# Reshaping a nanobody against a TipAS antibiotic-recognition domain

The target was a TipAS antibiotic-recognition domain-containing protein from Streptococcus gallolyticus: MTFTAYDKSELEAFQREAKERWGTTEAYQAFEKNPQTDFSVITEEMAAIMKAFAKLKEFSFSDGKVQKQVETLQSYISEHFYPCDMEILSDLGQMYIADNRFIAFIDKTAGQGTASFVSSAIAEYVKNNE

The starting nanobody was: QVQLQESGGGLVQPGGSLRLSCAASGDTSGIFSVGWYRQAPGHQRELVAVKTSDGRTSYTESVKGRFTISRDNARKMVYLQMNSLKPEDTAVYYCNAVDEIERLFGLPPVDYWGQGTQVTVSS

Folding the sequences together gives this model.
């Protein structure tokens, strides 16, 4: 597969939509106004969540262990930042594979194919909870 | 937190060269892109060059072929090599770093800025 230049306009459109959808929540506004949250902690938490997904790659997306891990991601966001409903979770899963920089970060952190696996696991979770 | 400090600005004649340096400190593990911006008096700050964590670079049209952005991750340094300088390149140059890891949780990205370094190209 030939690598193509990342489509900046689609990412920028997602960024604008994310701000419109989440920009009124208290957690989003607090983080945007004063990002005193330790970024190393956020980075470590994301890495841990992605590595946990990577350990489950041998299972199908519908496996209970995989679905529980998606619930763990959703619960982490809801507990610490803002109410992460199914629509938001679905958008995050799509974003993880929409930008090669996010794919590269996730896969470098947790192993090749992890971003794709997480995106598919989220899609299955959202479908199963419709 | 990330802190950025620029250096290497100065006065140079047209056609000359300068190398700007930007030292980063703090936790840089979430930085997805680094870049240089510039602001001339009476103008808005404009992008000059950006380098993403996957190695891609982009330049504003007026500096293509003359400026080169580079990054030394081991030393936490970002550089801007400026060749064939013109009077219109006169500006305060700012180093920028963008942490985008927060977007994996649906949070806004965080921009970090240096204080700026003056580049003056005399006619």
């Amino acid at each position: 597969m030939t690598f193509t230049a990342y489509d900046k306009s689609e990412l920028e459109a997602f960024q604008r939509e994310a701000k419109e959808r989440w920009g009124t929540t208290e957690a989003y506004q607090a983080f945007e106004k004063n990002p005193q949250t330790d970024f190393s902690v956020i980075t470590e938490e994301m890495a841990a969540i992605m590595k946990a997904f990577a350990k489950l790659k041998e299972f199908s997306f519908s496996d209970g262990k995989v679905q529980k891990q998606v619930e763990t991601l959703q619960s982490y966001i809801s507990e610490h930042f803002y109410p992460c409903d199914m629509e938001i979770l679905s958008d995050l899963g799509q974003m993880y594979i929409a930008d090669n920089r996010f794919i590269a970060f996730i896969d470098k952190t947790a192993g090749q194919g992890t971003a794709s696996f997480v995106s598919s696991a989220i899609a299955e979770y959202v479908k199963n909870n419709e | 937190q990330v802190q950025l400090q620029e250096s290497g600005g100065g006065l140079v004649q047209p056609g000359g060269s300068l190398r700007l340096s930007c030292a980063a400190s703090g936790d840089t593990s979430g930085i997805f892109s680094v870049g240089w911006y510039r602001q001339a008096p009476g103008h808005q700050r404009e992008l000059v060059a950006v380098k993403t964590s996957d190695g891609r670079t982009s330049y504003t049209e007026s500096v293509k072929g003359r400026f080169t952005i580079s990054r030394d991750n081991a030393r936490k340094m970002v550089y801007l090599q400026m060749n064939s300088l013109k009077p219109e390149d006169t500006a305060v140059y700012y180093c920028n770093a963008v942490d985008e890891i927060e977007r994996l949780f649906g949070l806004p990205p965080v921009d970090y800025w240096g204080q700026g370094t003056q580049v003056t190209v005399s006619s």

The site was largely helical and rich in aromatic and aliphatic side chains, with the target's R101 supplying a positive charge. The nanobody reached it mainly through CDR3. Numbering runs sequentially along each chain, not by an antibody scheme.

All structures and outcomes here came from prediction, and real binding may differ. Each trial mutated the incumbent, the best nanobody so far, and its mutations were kept only if it ranked higher.

## Trial 1

We begin with S58→D in CDR2, and E102→G and V110→Y in CDR3. S58 had no steady contact, E102 lay against target F31 and F39, and V110 against target F31 and P35.

The variant ranked higher and became the incumbent. D58 packed against target F3 and T4 and hydrogen-bonded to the T4 backbone. G102 only grazed target I42, Y110 rested on target P35, and binder D54 gained contact with target R101. The new hydrogen bond may have helped, as may removing a charge from aromatic surroundings, but neither was tested alone.

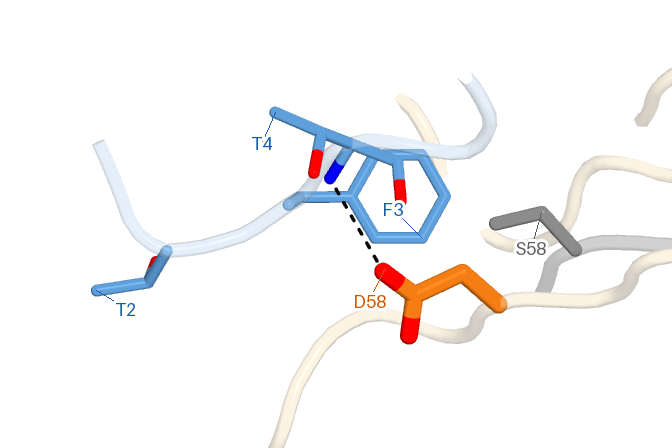
S58→D beside target T2, F3 and T4, with the old side chain gray, the new one orange and target residues blue. The close-ups each come from a single predicted structure, whose polar contacts are dashed; the text follows the consensus of the predictions, so the two can differ.

## Trial 2

Next came D58→I and, in CDR3, F105→M. D58 held that backbone hydrogen bond, while binder F105 sat among target I42, M46, I49, L73, Y76, I77 and F81, its backbone bonded to target Y82.

This pair scored far below the incumbent, with no reliable pose. Isoleucine cannot hydrogen-bond through its side chain, and flexible methionine may have filled the pocket less well than a ring.

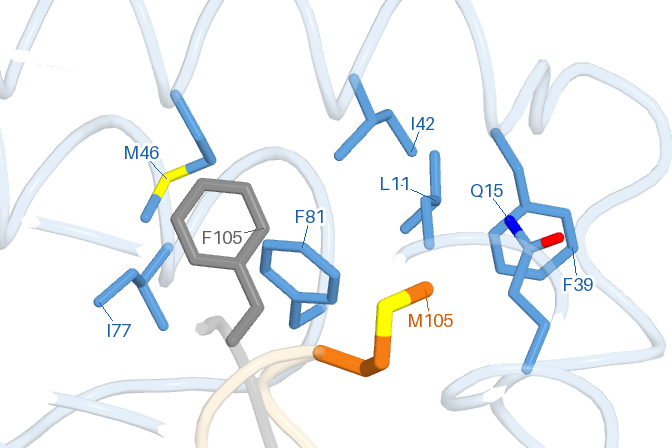
F105→M with target I42, M46, I77 and F81.

## Trial 3

S53→F changed a CDR2 residue that skimmed target R101. R103→K changed a CDR3 residue lying against target L11, M95 and F102.

Predicted affinity fell sharply. F53 packed on target R101, but binder F32 lost its backbone hydrogen bond to that arginine, and binder D54 lost contact with it. K103 kept only target F102 as a packing partner and sat near R101's like charge. Disturbance around R101 was a plausible cause.

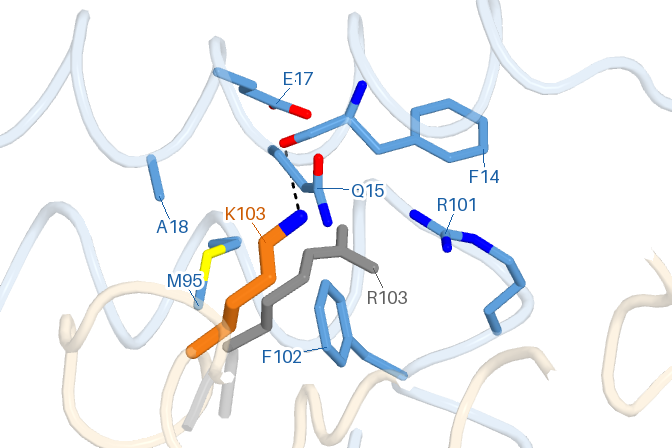
R103→K with target M95, R101 and F102.

## Trial 4

This trial combined F32→Y, D99→M and F105→V. In CDR1, F32 touched target R101, F102 and F105. In CDR3, D99 touched target F39, and binder F105 occupied the hydrophobic pocket.

The variant underperformed badly in silico and could not be placed with confidence. Valine probably left much of the pocket empty, though the other mutations may have contributed.

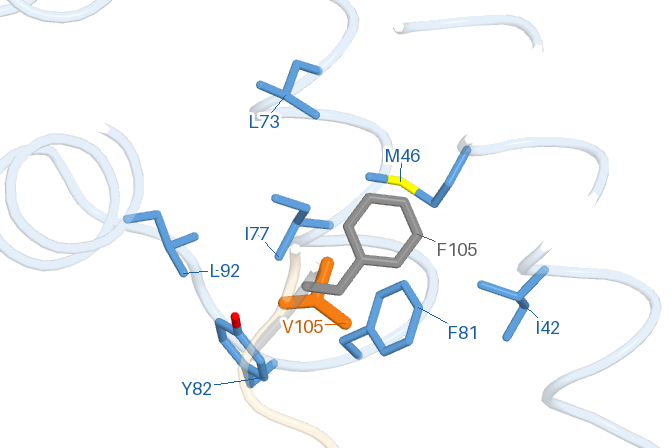
F105→V with target M46, L73, I77 and F81.

## Trial 5

Here the mutations were D58→T, F105→Y and Y110→F, at the binder's contacts with target F3 and T4, the pocket, and target P35, respectively.

Together they were predicted to destabilize the complex greatly, leaving its geometry uncertain. Tyrosine keeps the ring, but its hydroxyl may have been costly to bury in such an oily pocket.

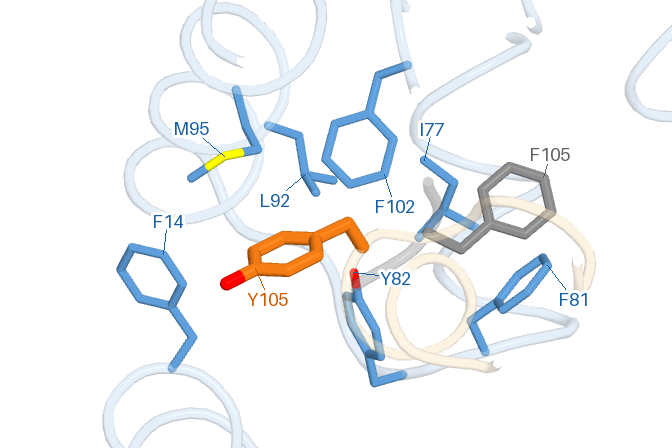
F105→Y with target I77, F81, Y82 and L92.

## Trial 6

G30→A altered a CDR1 residue without steady contacts. D54→N neutralized a neighbor of target R101, and L107→F enlarged a CDR3 residue nestled against target Y28, F31, F81 and Y82.

The design ranked much lower, and no dependable binding mode emerged. A ring might have crowded that aromatic cluster, and asparagine gave up a possible attraction to R101.

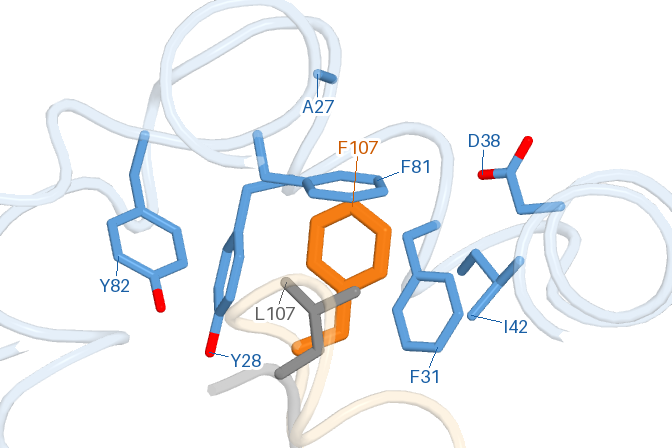
L107→F, overlaid on the earlier pose, with target Y28, F31, F81 and Y82.

## Trial 7

D27→I and S29→F in CDR1 accompanied G106→I in CDR3. D27 had no stable partner, S29 brushed target F105, and G106 lightly touched target F14, A18, Y82 and L92.

The score dropped far below the incumbent's, with no trustworthy pose to assign blame. One possibility was that position 106 needed glycine's small size or backbone freedom.

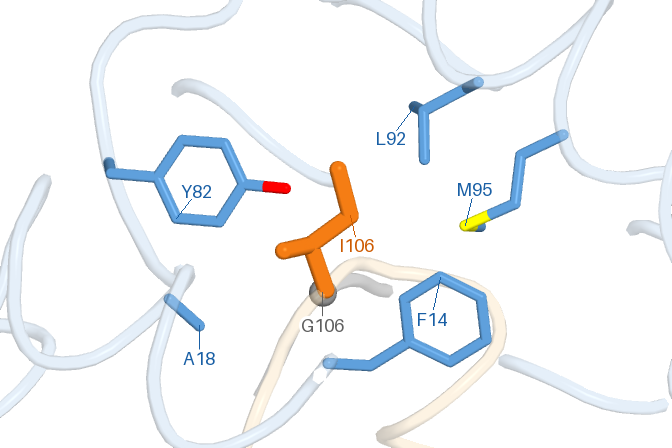
G106→I with target F14, A18, Y82 and L92.

## Trial 8

We turn to S33→T, R103→L and L104→D. In CDR1, S33 grazed target Y6 and R101. R103 lay along target L11, M95 and F102. L104 packed against target M46, Y96, F102 and F105, with a backbone hydrogen bond to Y96.

Predicted affinity plunged, and the pose was unresolved. Burying aspartate among hydrophobic side chains was the likeliest liability.

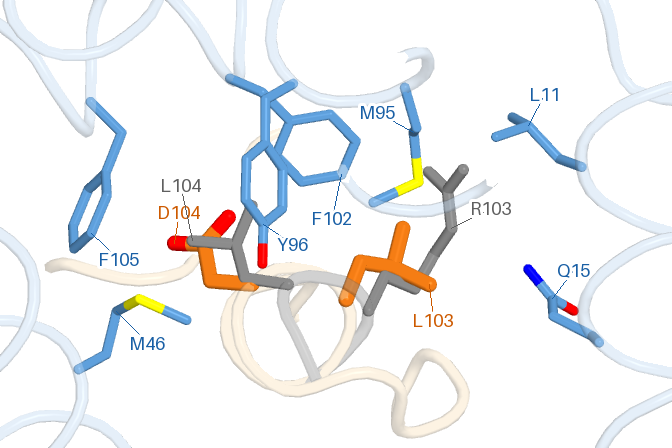
L104→D and R103→L, overlaid on the earlier pose, with target M46, M95, Y96 and F102.

## Trial 9

F32→Y was paired with P108→L. F32 contacted target R101, F102 and F105, while P108, in CDR3, leaned on target Y28 and F31.

The pair ranked far lower and gave no convincing placement. Losing proline may have loosened the loop, or the added hydroxyl may have fitted poorly.

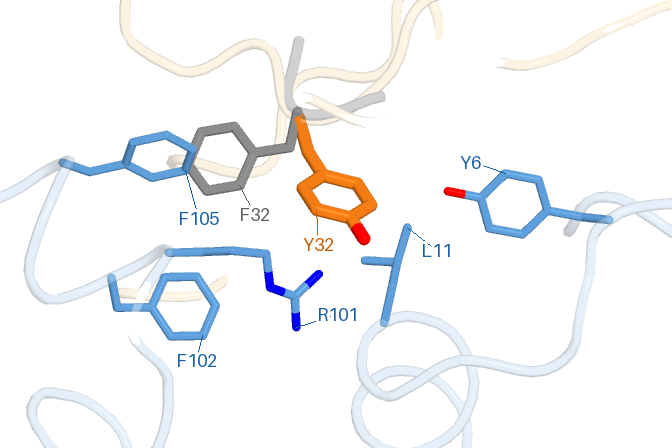
F32→Y with target R101, F102 and F105.

## Trial 10

D58→R reversed the charge beside target F3 and T4, F105→S shrank the pocket residue, and P109→E replaced a CDR3 proline touching target Q15.

This design underperformed by a wide margin in silico, without a credible pose. Serine presumably supplied little of phenylalanine's hydrophobic packing, although all three changes were drastic.

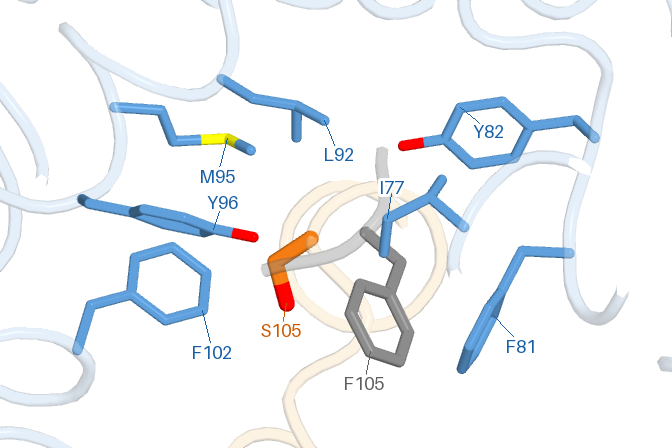
F105→S with target I77, F81, Y82 and L92.

## Trial 11

D58→T and G106→I were now tried together. The aspartate bonded to the backbone of target T4, and the glycine passed close to target F14, A18, Y82 and L92.

The combination scored far below the incumbent, and its placement was unreliable. Threonine may have missed the hydrogen bond, or branched isoleucine may have distorted CDR3.

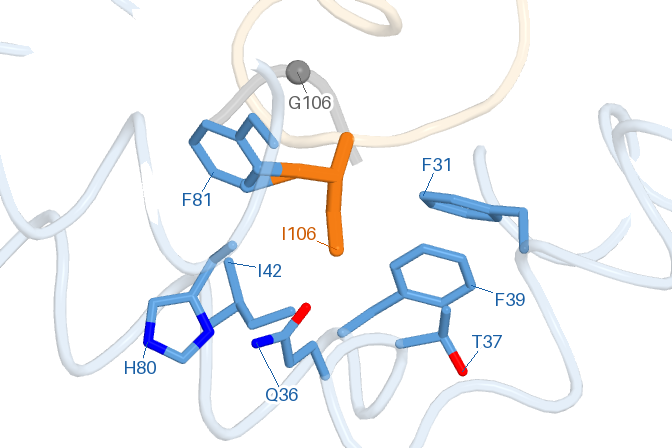
G106→I with target F31, F39, I42 and F81.

## Trial 12

G106→E and L107→A changed adjacent CDR3 positions, the glycine skimming target Y82 and L92 and the leucine lodged in the aromatic cluster.

A strong destabilization was predicted, with no well-defined pose. Glutamate probably brought charge into a cramped, nonpolar spot, while alanine removed packing surface.

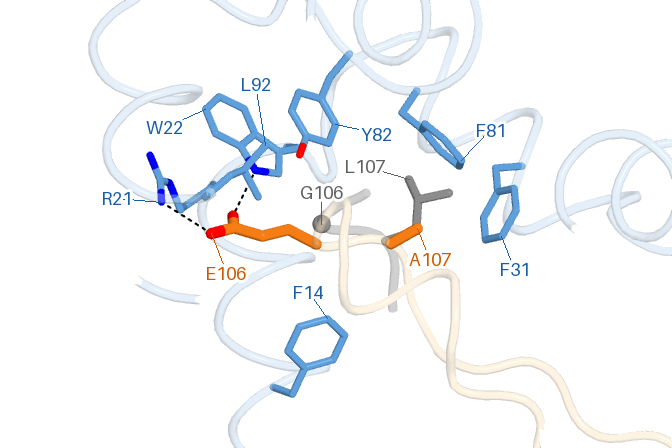
G106→E and L107→A with target F14, F31, F81 and Y82.

## Trial 13

D99→Y, R103→L and L104→R all lay in CDR3. D99 touched target F39, R103 touched target L11, M95 and F102, and L104 sat between target M46, Y96, F102 and F105.

The variant ranked much lower and could not be docked confidently. Like aspartate earlier, arginine at 104 would put charge in a hydrophobic recess, but both came with R103→L, so the cause stayed open.

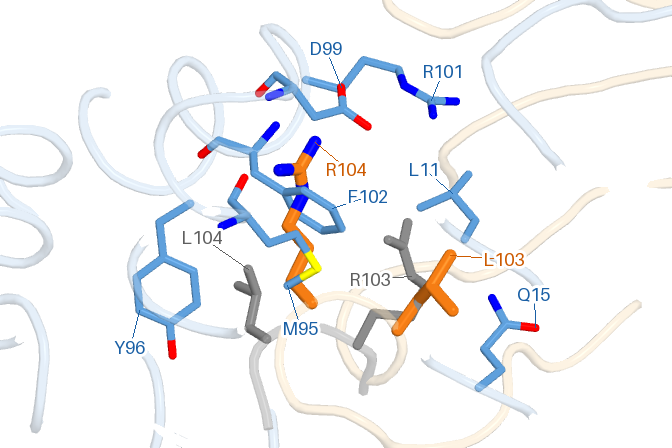
L104→R and R103→L, overlaid on the earlier pose, with target M95, Y96, R101 and F102.

## Trial 14

G102→E restored the original glutamate where glycine grazed target I42. L107→E changed the leucine in the aromatic cluster, and Y110→M the tyrosine on target P35.

Predicted affinity fell steeply, and the pose shifted. E102 met target F39, and E107 kept target F81 and Y82 but lost Y28 and F31. M110 found no steady partner. Binder E100 gained target F102, but binder P108 left target F31, Q1 left target Q36, and F32 lost its hydrogen bond. Charges likely suited this aromatic surface poorly.

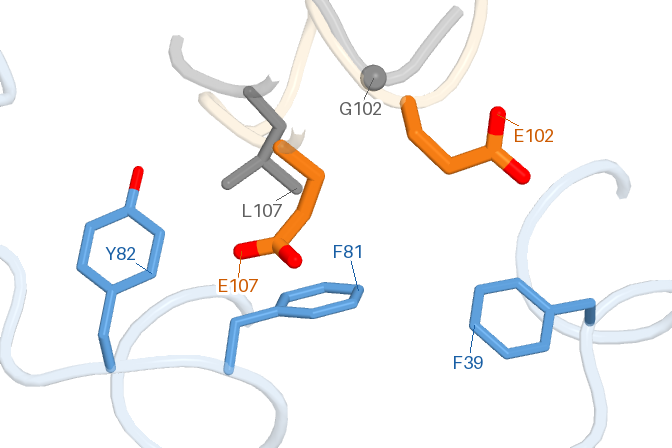
L107→E and G102→E with target F39, F81 and Y82, the old binder overlaid on the new pose.

## Trial 15

F32→M replaced the ring against target R101, F102 and F105, and G106→V added a side chain near target F14, Y82 and L92.

The result scored far below the incumbent, its pose uncertain. Every replacement of G106 had fared this way, suggesting little room there, although none was made alone.

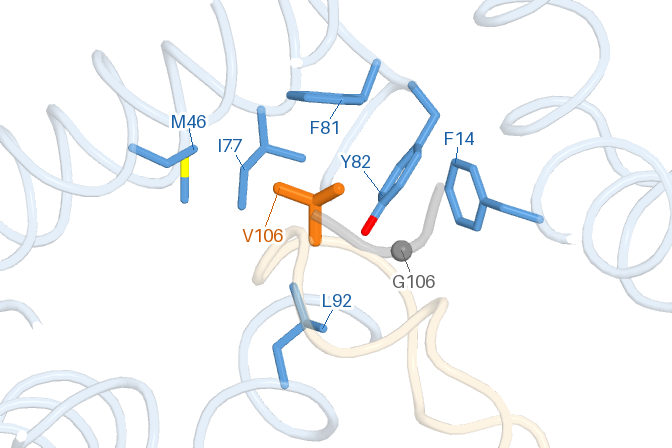
G106→V with target F14, Y82 and L92.

## Trial 16

S29→F and S33→T both lay in CDR1, where S29 brushed target F105 and S33 brushed target Y6 and R101.

This design outperformed the incumbent in silico and replaced it. F29 packed against target T43, E44, A47 and F105, while T33 only grazed target R101. Binder I31 gained target F102 and F105, as binder F32 let go of target R101 and F102. The ring's new packing plausibly drove the gain, though it was not isolated. Both mutations had appeared in losing trials, whose other changes may have masked a benefit.

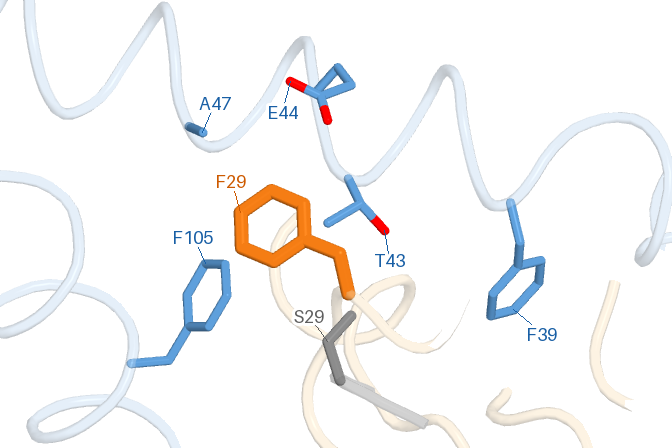
S29→F with target T43, E44, A47 and F105.

## Trial 17

F29→P, D54→K and R103→G followed. F29 covered its new patch, D54 hydrogen-bonded to target N100 and touched target R101, and R103 packed on target F102.

The design ranked far below the new incumbent, with no settled pose. Proline and glycine probably gave up packing, and lysine may have been repelled by target R101.

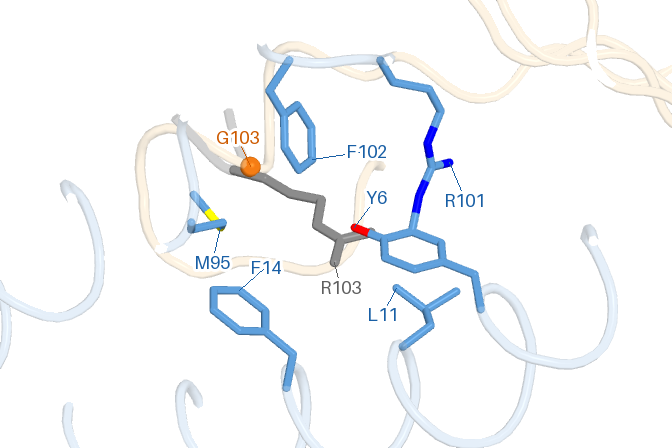
R103→G, overlaid on the earlier pose, with target M95, R101 and F102.

## Trial 18

D54→W and R56→Y in CDR2 joined L104→M. D54 bonded to target N100, R56 formed a salt bridge with target D99, and L104 filled the recess beside target Y96.

These changes were predicted to destabilize the complex severely, and no firm pose emerged. Losing both charged side chains may have mattered more than the conservative methionine.

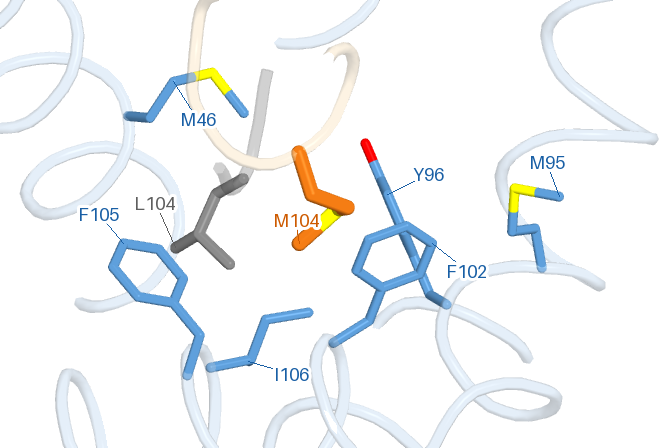
L104→M with target M46, Y96, F102 and I106.

## What the predictions favor

The best design came from trial 16 and carried S29→F, S33→T, S58→D, E102→G and V110→Y. It ranked far above the start, with a confidently predicted interface.

Its sequence was: QVQLQESGGGLVQPGGSLRLSCAASGDTFGIFTVGWYRQAPGHQRELVAVKTSDGRTDYTESVKGRFTISRDNARKMVYLQMNSLKPEDTAVYYCNAVDEIGRLFGLPPYDYWGQGTQVTVSS

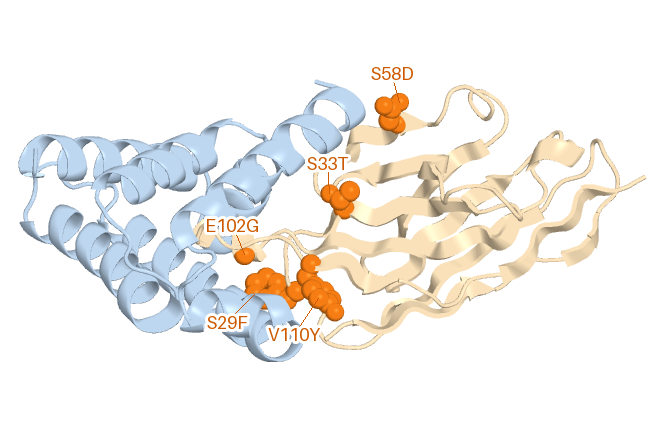
The final complex, with the target pale blue, the binder pale orange and side chains that differ from the start as orange spheres.

The predictions favored a hydrophobic CDR3 core: binder F105 in the pocket around target I77 and F81, L104 beside target Y96, and backbone hydrogen bonds from both. Binder I101, L107, P108 and Y110 extended the packing, with glycine preferred at 102 and 106 and arginine retained at 103. In CDR1, they favored phenylalanine at 29, with I31 also against target F105.

At the polar edge, the favored design set binder E100 and D54 against target R101, R56 against target D99, and D58 against target F3.

The predictions argued against charge at binder positions 104 and 107, side chains at 106, replacing the phenylalanine at 105, and stripping CDR2 of its charges. Because mutations always came in groups, each of these preferences remained an inference.